Mutating a minibinder against the ADP-ribose pyrophosphatase YjhB

The target is YjhB, a NUDIX-family ADP-ribose pyrophosphatase from Bacillota.

Target sequence: MIKLNEKNHIFHIGERENHMIVRDCAGGIVFCGDRVLMILNDKHEWSFPKGVVRPGQKMTEIAVKRIKAEAGVDASIIAPCGKTKYEFFSVTRRKPVHNNVSWFVMKAEKDEVNASLSEGFVDARFFTIEEALETITYSQDKSLLMMAYQRYKEIV

Starting binder sequence: DEEAEVAANIAAMQLFIDDFLRDPAAFPKGARKWYNIKGRRVALTVTKSGELILARKPPGASDDDDQ

Structure prediction before any mutation:
Amino acid sequence: MIKLNEKNHIFHIGERENHMIVRDCAGGIVFCGDRVLMILNDKHEWSFPKGVVRPGQKMTEIAVKRIKAEAGVDASIIAPCGKTKYEFFSVTRRKPVHNNVSWFVMKAEKDEVNASLSEGFVDARFFTIEEALETITYSQDKSLLMMAYQRYKEIV
Amino acid sequence: DEEAEVAANIAAMQLFIDDFLRDPAAFPKGARKWYNIKGRRVALTVTKSGELILARKPPGASDDDDQ
């Protein structure tokens, strides 16, 4: 039987194990002019494209590939931008999952987008920075955008 | 009352979990239910692979499909 535990922020479902799942991910904050790329999933959440980096893969290659695969944008990396992480509990696998995301500041020459429905994305759009800050749900992503934009302005 | 609301939300989450484990195929991929626990939002989500996950901030669309 799986039983919820509300203590602290870690949910304990049934027999919590020491063997957590850790995933390395890479993603991109893509600018075209003074606008930033965001993607919309089928749950109406605007976010930045990212993907899992498997053993033997390069983080920079995955970041570029995910931008193209999710939003249809050709982008190049101009700088690293820091890391975020998030966690969830897999009820089915009865294990906590920790994702560590390495982010890259990226530039696109064209603002043409094509959101990938087969990847679960229903829209993609370049927003002004102000619009993006009002659209982002999670405070961690707002901080990430501000840091990425500052870095972008220093280079481009 | 906050304590009563939290207890009700935990019970509702437990029922969702129990229903899912009883018949996972009855739940469409992408199904999501939000709950408030002591002022924090949590979600139960059925991923594209049919896995049930629990997150304090629900993961983005690519979390479970990137494995």

All structures and binding effects described here are computed predictions, not measurements.

The first step is E51L+I53L, in the binder's third strand. E51 hydrogen-bonds to target S90, rests against T92 and forms a salt bridge with R93, while I53 packs against target F88 and S90. Carrying both mutations, the binder is probably far weaker than its parent, here the starting design, which is kept. The variant has no reliably predicted placement on the target. Leucine cannot replace the glutamate's polar bonds and may suit a strand less well than isoleucine, but either mutation could be responsible.

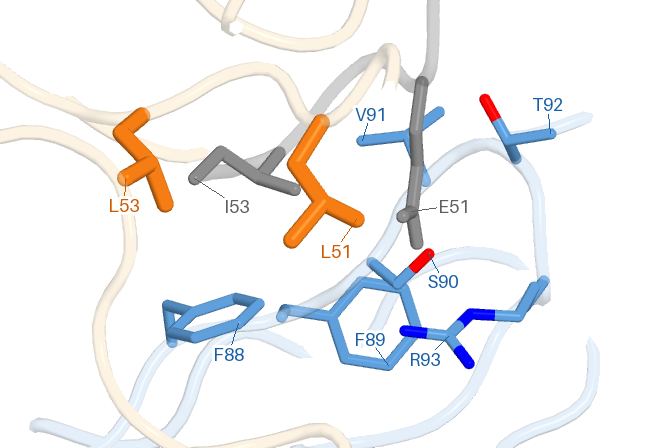
E51L+I53L laid onto the parent's pose near target F88, S90, T92 and R93, with old side chains gray, new ones orange and target residues blue. Each close-up shows one of several predicted models, with close polar atoms joined by dashes; the text goes by what most predictions agree on, which may be fewer bonds.

Next comes L54I+D66Y. L54, in the same strand, touches target F11 and pairs its backbone with F89, and the backbone of D66, in the binder's tail loop, bonds to target R54. The predicted effect on binding is strongly favorable, and this variant becomes the parent. I54 keeps the old contacts and adds packing against target F89 and V91, while Y66 only grazes Y138. The pose shifts: binder D63 leaves target K50 and Y86, G60 makes a backbone bond with target Q140, and A61 settles against target Y138. Better strand packing and a repositioned tail could both contribute.

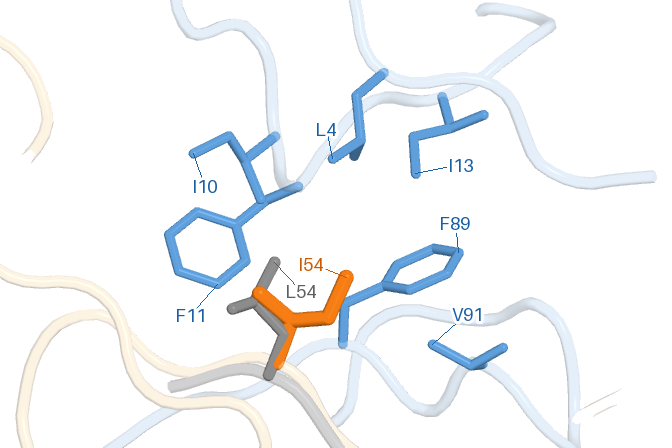
L54I among target F11, I13, F89 and V91.

G60V alters the loop glycine that now bonds to the backbone of target Q140. With valine there, predicted affinity falls steeply, so the parent stays. V60 finds no lasting contact, the pose moves, and binder P59, A61 and S62 lose their holds on target K50, Y138 and S139. The loop may need a backbone shape that only glycine adopts easily.

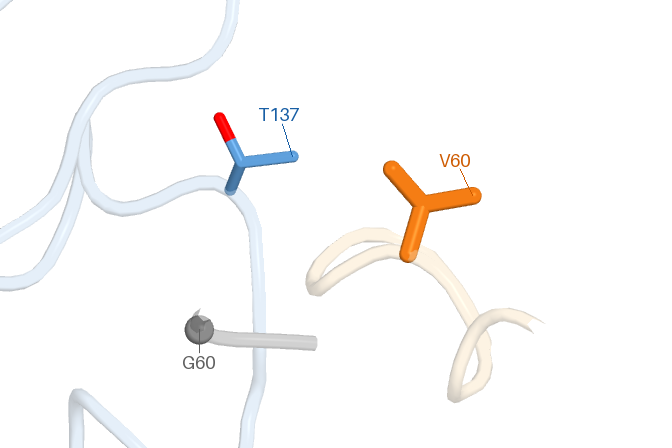
G60V near target T137, with the parent laid onto the new pose.

G30S changes a glycine in another binder loop, whose backbone bonds to target K43. With G30S, the binder is expected to grip the target better, and the mutation is carried forward. S30 lies against target D42, and the backbones of binder K29 and V46 now bond to K43. A small polar side chain plausibly steadies this loop beside the charged patch.

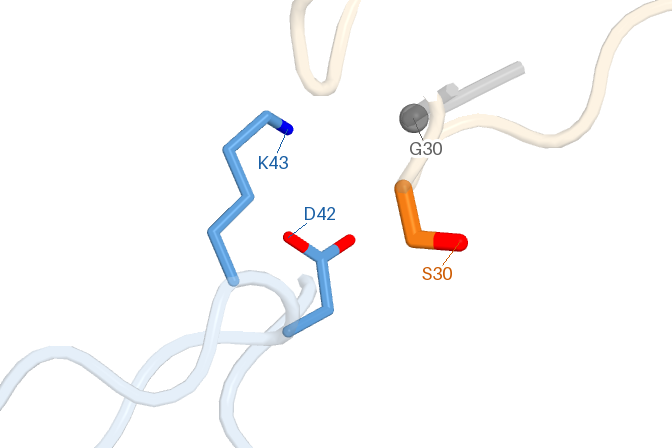
G30S beside target D42 and K43.

A61L enlarges a binder residue that sits against target Y138 and bonds through its backbone to Q140. This variant is probably weaker than the parent and is set aside. Leucine still reaches Y138, but the backbone bonds from positions 60 and 61 to Q140 disappear, as does the packing of binder A55 on target F88 and D65 on Y138. The extra bulk seems to push the loop out of place.

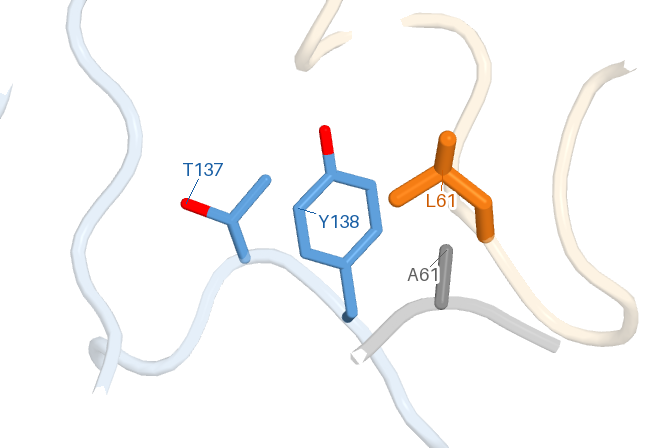
A61L near target T137 and Y138, with the parent laid onto the new pose.

Y66D restores the binder's original aspartate in place of a tyrosine that only brushes target Y138. The computed effect on binding is unfavorable, so Y66 stays. D66 regains its backbone bond to target R54 and forms a salt bridge with R93, yet binder A61, S62 and D65 lose contacts with target Y138 and S139. Aspartate may draw the tail toward the arginines and away from a better site. This suggests that D66Y supplied at least part of the earlier gain.

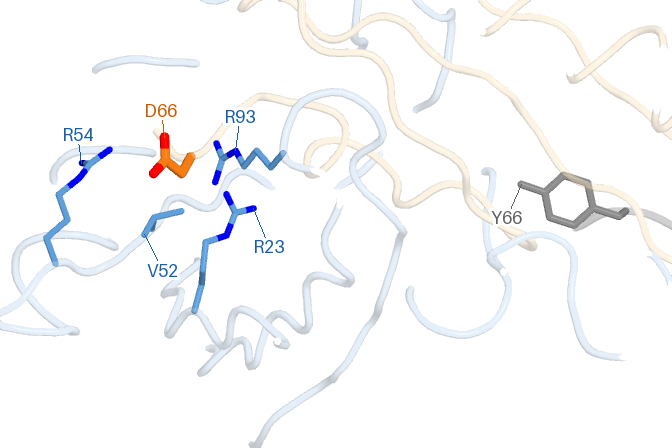
Y66D near target R54 and R93, with the parent laid onto the new pose.

I53R replaces the binder isoleucine lying against target F88 and S90. Modelled affinity drops sharply, and the parent is retained. No dependable pose emerges, so there are no new contacts to read. A long, charged side chain is likely a poor substitute for a compact hydrophobic one against the phenylalanine ring.

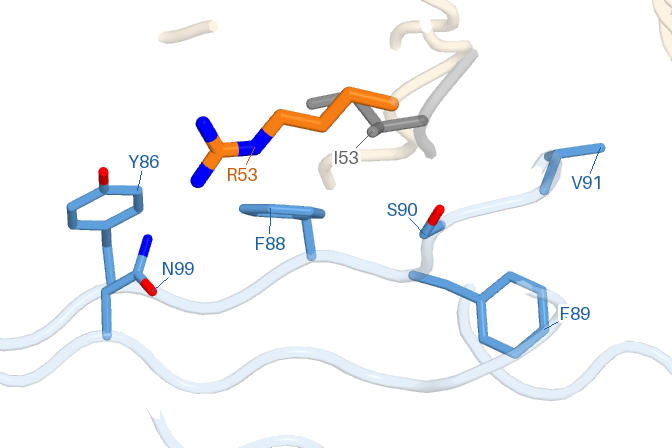
I53R near target F88 and S90, with the variant laid onto the parent's pose.

A61M returns to the binder alanine that touches target Y138 and Q140. With methionine, the binder is predicted to hold the target much less well, and A61 stays. M61 hardly reaches Y138, and binder P58, G60 and S62 lose their contacts with target Y138, Q140 and S139. Together with leucine, this points to a position with little room for a large side chain, even a flexible one.

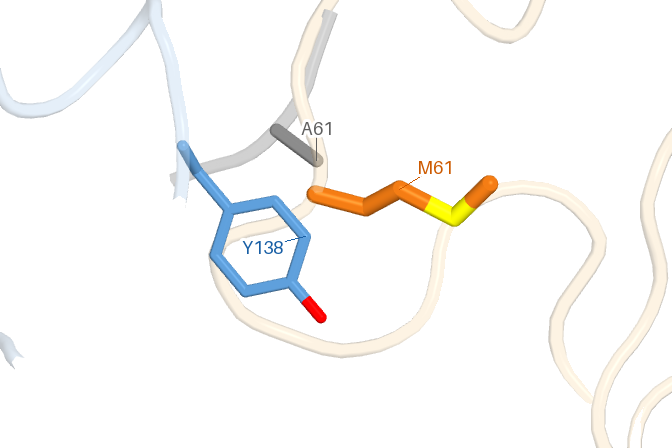
A61M beside target Y138.

F20Q+S62R changes a residue in the binder's helix that just touches target T92 and a loop serine that hydrogen-bonds to target S139. Carrying the pair, the binder is probably far weaker, and neither mutation is kept. Both new side chains lack steady target contacts, the pose shifts, and binder G60 and D65 let go of target Q140 and S139. Arginine may be too long for the serine's role, though losing F20 could also unsettle the binder's fold.

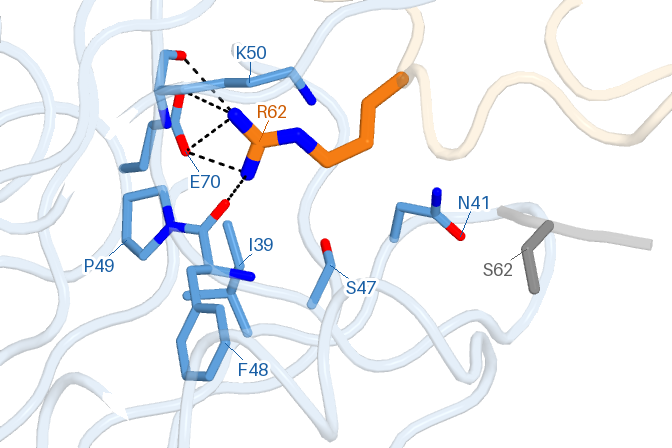
S62R near target N41, K50 and E70, with the parent laid onto the new pose.

S62D changes that serine alone, removing the hydroxyl that bonds to target S139. The predicted effect is unfavorable, and the parent stands. D62 makes only glancing contact with target S139 and Q140. Aspartate is short and polar, but its carboxylate cannot donate a hydrogen bond, so the serine's hydroxyl may be what matters.

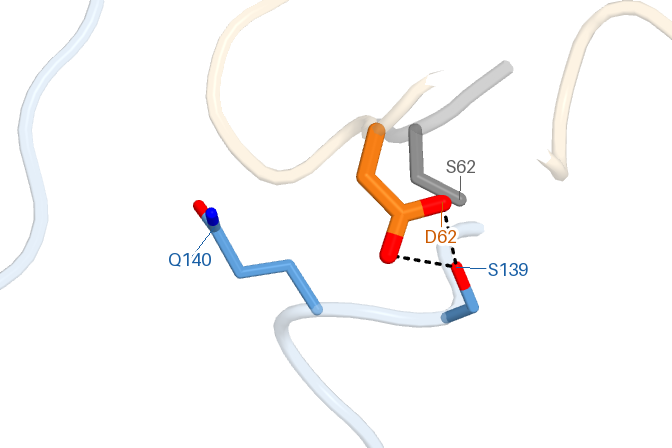
S62D beside target S139 and Q140.

In Q14K+K48E, the binder's helix residue Q14 starts out bonded to the backbone of target I2, and loop residue K48 lies near the like charge of target R66. Where both are mutated, computed affinity slips a long way, so the pair is dropped. K14 scarcely touches I2, and E48 trades one like-charged neighbor for another, target D42. Binder I17, E51 and D65 also lose packing against target L4, T92 and S139. The missing hydrogen bond and the new repulsion are both plausible causes.

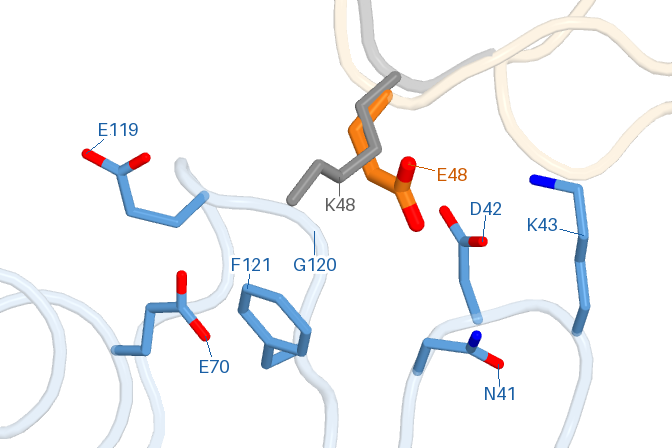
K48E near target D42, K43 and E119.

D18K reverses the charge of a binder helix residue with no stable target contact. With D18K, the binder is expected to grip about as well as before, and the parent is unchanged. K18 finds no partner either. Binder I10 and I17 lose packing against target E6 and L4 at no evident cost, and the charge at position 18 appears to matter little.

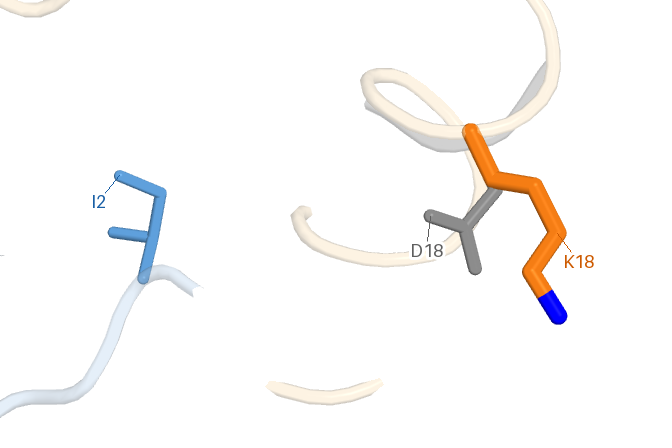
D18K near target I2.

G60N tries asparagine at the binder glycine paired with target Q140. The variant is probably a far weaker binder, so glycine remains. N60 packs against target Y138 and Q140 and bonds to the backbone of S139, but binder S62 and D65 lose hydrogen bonds to S139, and D65 leaves Y138. New contacts at one residue seem not to compensate for disturbing the rest of the loop.

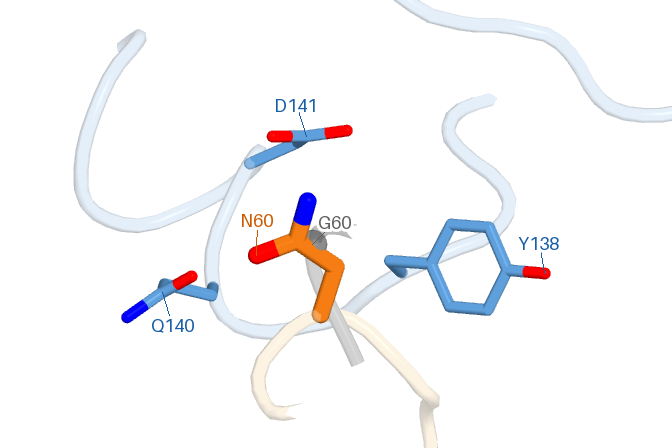
G60N beside target Y138, Q140 and D141.

I54V shortens the binder residue that pairs with the backbone of target F89 and packs against F89 and V91. The predicted effect on binding is essentially nil, and I54 is retained. Valine preserves the backbone bond and rests against target I10 instead. Both side chains are hydrophobic and branched at the beta carbon, which suits a strand and may explain the tolerance.

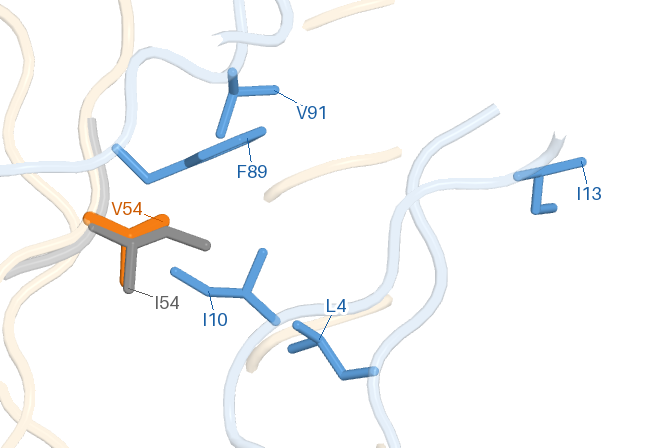
I54V among target I10, I13, F89 and V91.

K29Y+R32H alters the binder residues around target K43. K29 bonds to it through the backbone, while R32, in the first strand, packs against it and forms a salt bridge with target E45. Here the modelled affinity declines steeply, and the parent is kept. Y29 only skims target L117, and H32 stays against K43 without the salt bridge. Binder V46 also loses its bond to K43. Binder I10 and K48 gain contacts with target N5 and E119, but these apparently cannot offset the losses, whose cost cannot be divided between the mutations.

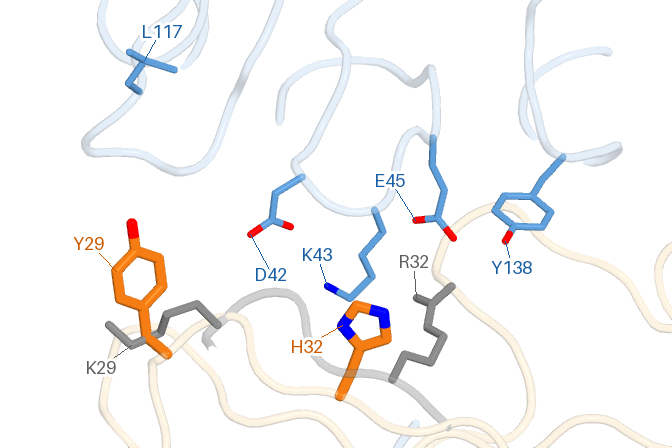
K29Y+R32H near target K43, E45 and L117.

E51D shortens the binder glutamate that lies against target T92 and R93 and forms a salt bridge with the latter. With E51D, the binder is predicted to grip better, and this becomes the parent. D51 keeps the salt bridge and hydrogen-bonds to T92, although binder L52 gives up its backbone bond to that threonine. The shorter acid may reach both partners with less flexibility to lose on binding.

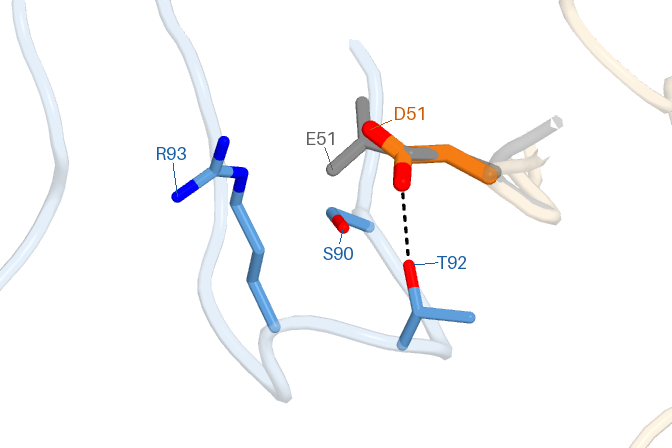
E51D beside target S90, T92 and R93.

G60P puts proline at the binder glycine that bonds to target Q140. Carrying it, the binder is probably far weaker, and the parent stays. The pose shifts, with P60 moving to target Y86 and binder T45 and D51 gaining contacts around target K43, S90 and T92. Meanwhile binder A61, S62 and D65 lose contacts with target Y138 and S139. Proline has no backbone NH, but since valine and asparagine also disrupt this loop, the shared cause is more likely the loss of glycine's small size and conformational freedom.

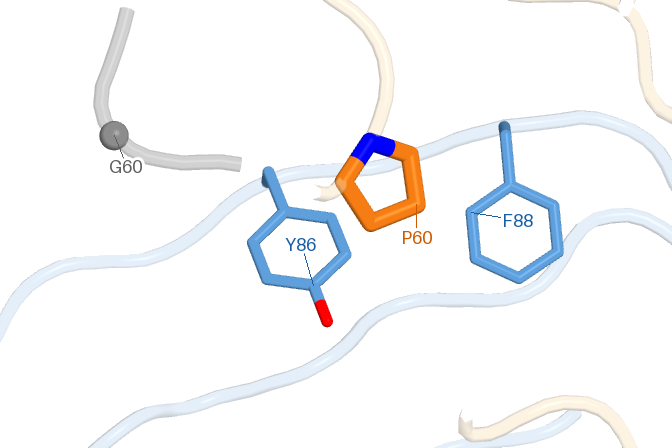
G60P near target Y86 and F88, with the parent laid onto the new pose.

A55P+D65N changes a binder strand residue resting on target F88 and a tail residue that packs against target Y138 and hydrogen-bonds to S139. The computed effect is strongly unfavorable, and the pair is not kept. P55 only grazes target E87 and F88, and N65 moves to Q140. In the shifted pose, binder R56 engages target E87 and F88, while binder K29, S30 and V46 lose target D42 and K43. Proline may distort the strand, or the uncharged amide may anchor the tail less well.

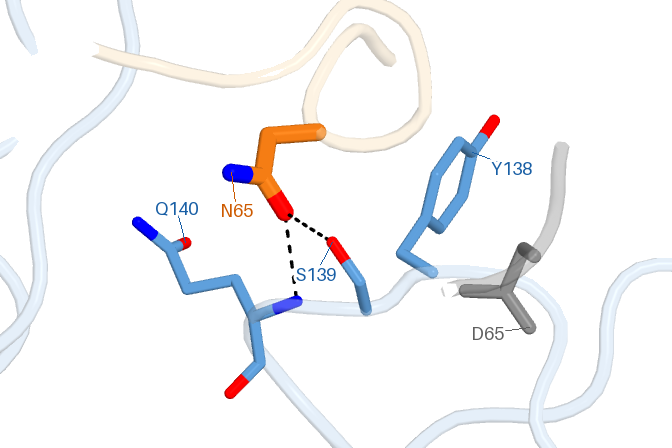
D65N near target Y138, S139 and Q140, with the parent laid onto the new pose.

The best design overall carries G30S+E51D+L54I+D66Y. It is predicted to bind far better than the starting design, with a confidently modelled interface.

Final binder sequence: DEEAEVAANIAAMQLFIDDFLRDPAAFPKSARKWYNIKGRRVALTVTKSGDLIIARKPPGASDDDYQ

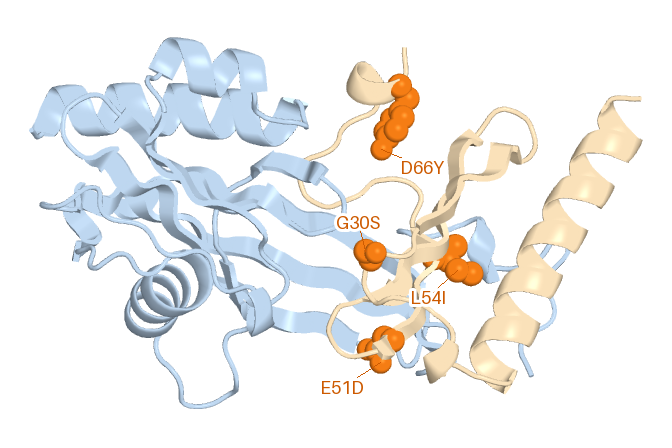
The final complex, with the target pale blue, the binder pale orange and the side chains that differ from the start as orange spheres.

The predictions favor a binder whose third strand pairs with target F89 and V91 through the backbones of positions 54 and 52. That strand does best with a short acid at 51 for target T92 and R93, isoleucine at 53 against F88, and isoleucine or valine at 54. Arginine at 53 is disfavored, and proline at 55 is suspect, though tried only in a pair.

Along target Y138, S139 and Q140, the predictions favor a closely fitting binder loop with glycine at 60, alanine at 61 and serine at 62, supported by D65, and with tyrosine over aspartate at 66. Larger side chains at 60 to 62 are best avoided, even when they make contacts of their own.

Near target D42, K43 and E45, the favored binder has serine at 30 and retains the R32 salt bridge. Its helix offers hydrophobic I10, M13 and I17 to target L4, with Q14 bonding to the nearby target backbone. R32 and Q14 were changed only in pairs, so their individual importance is less certain.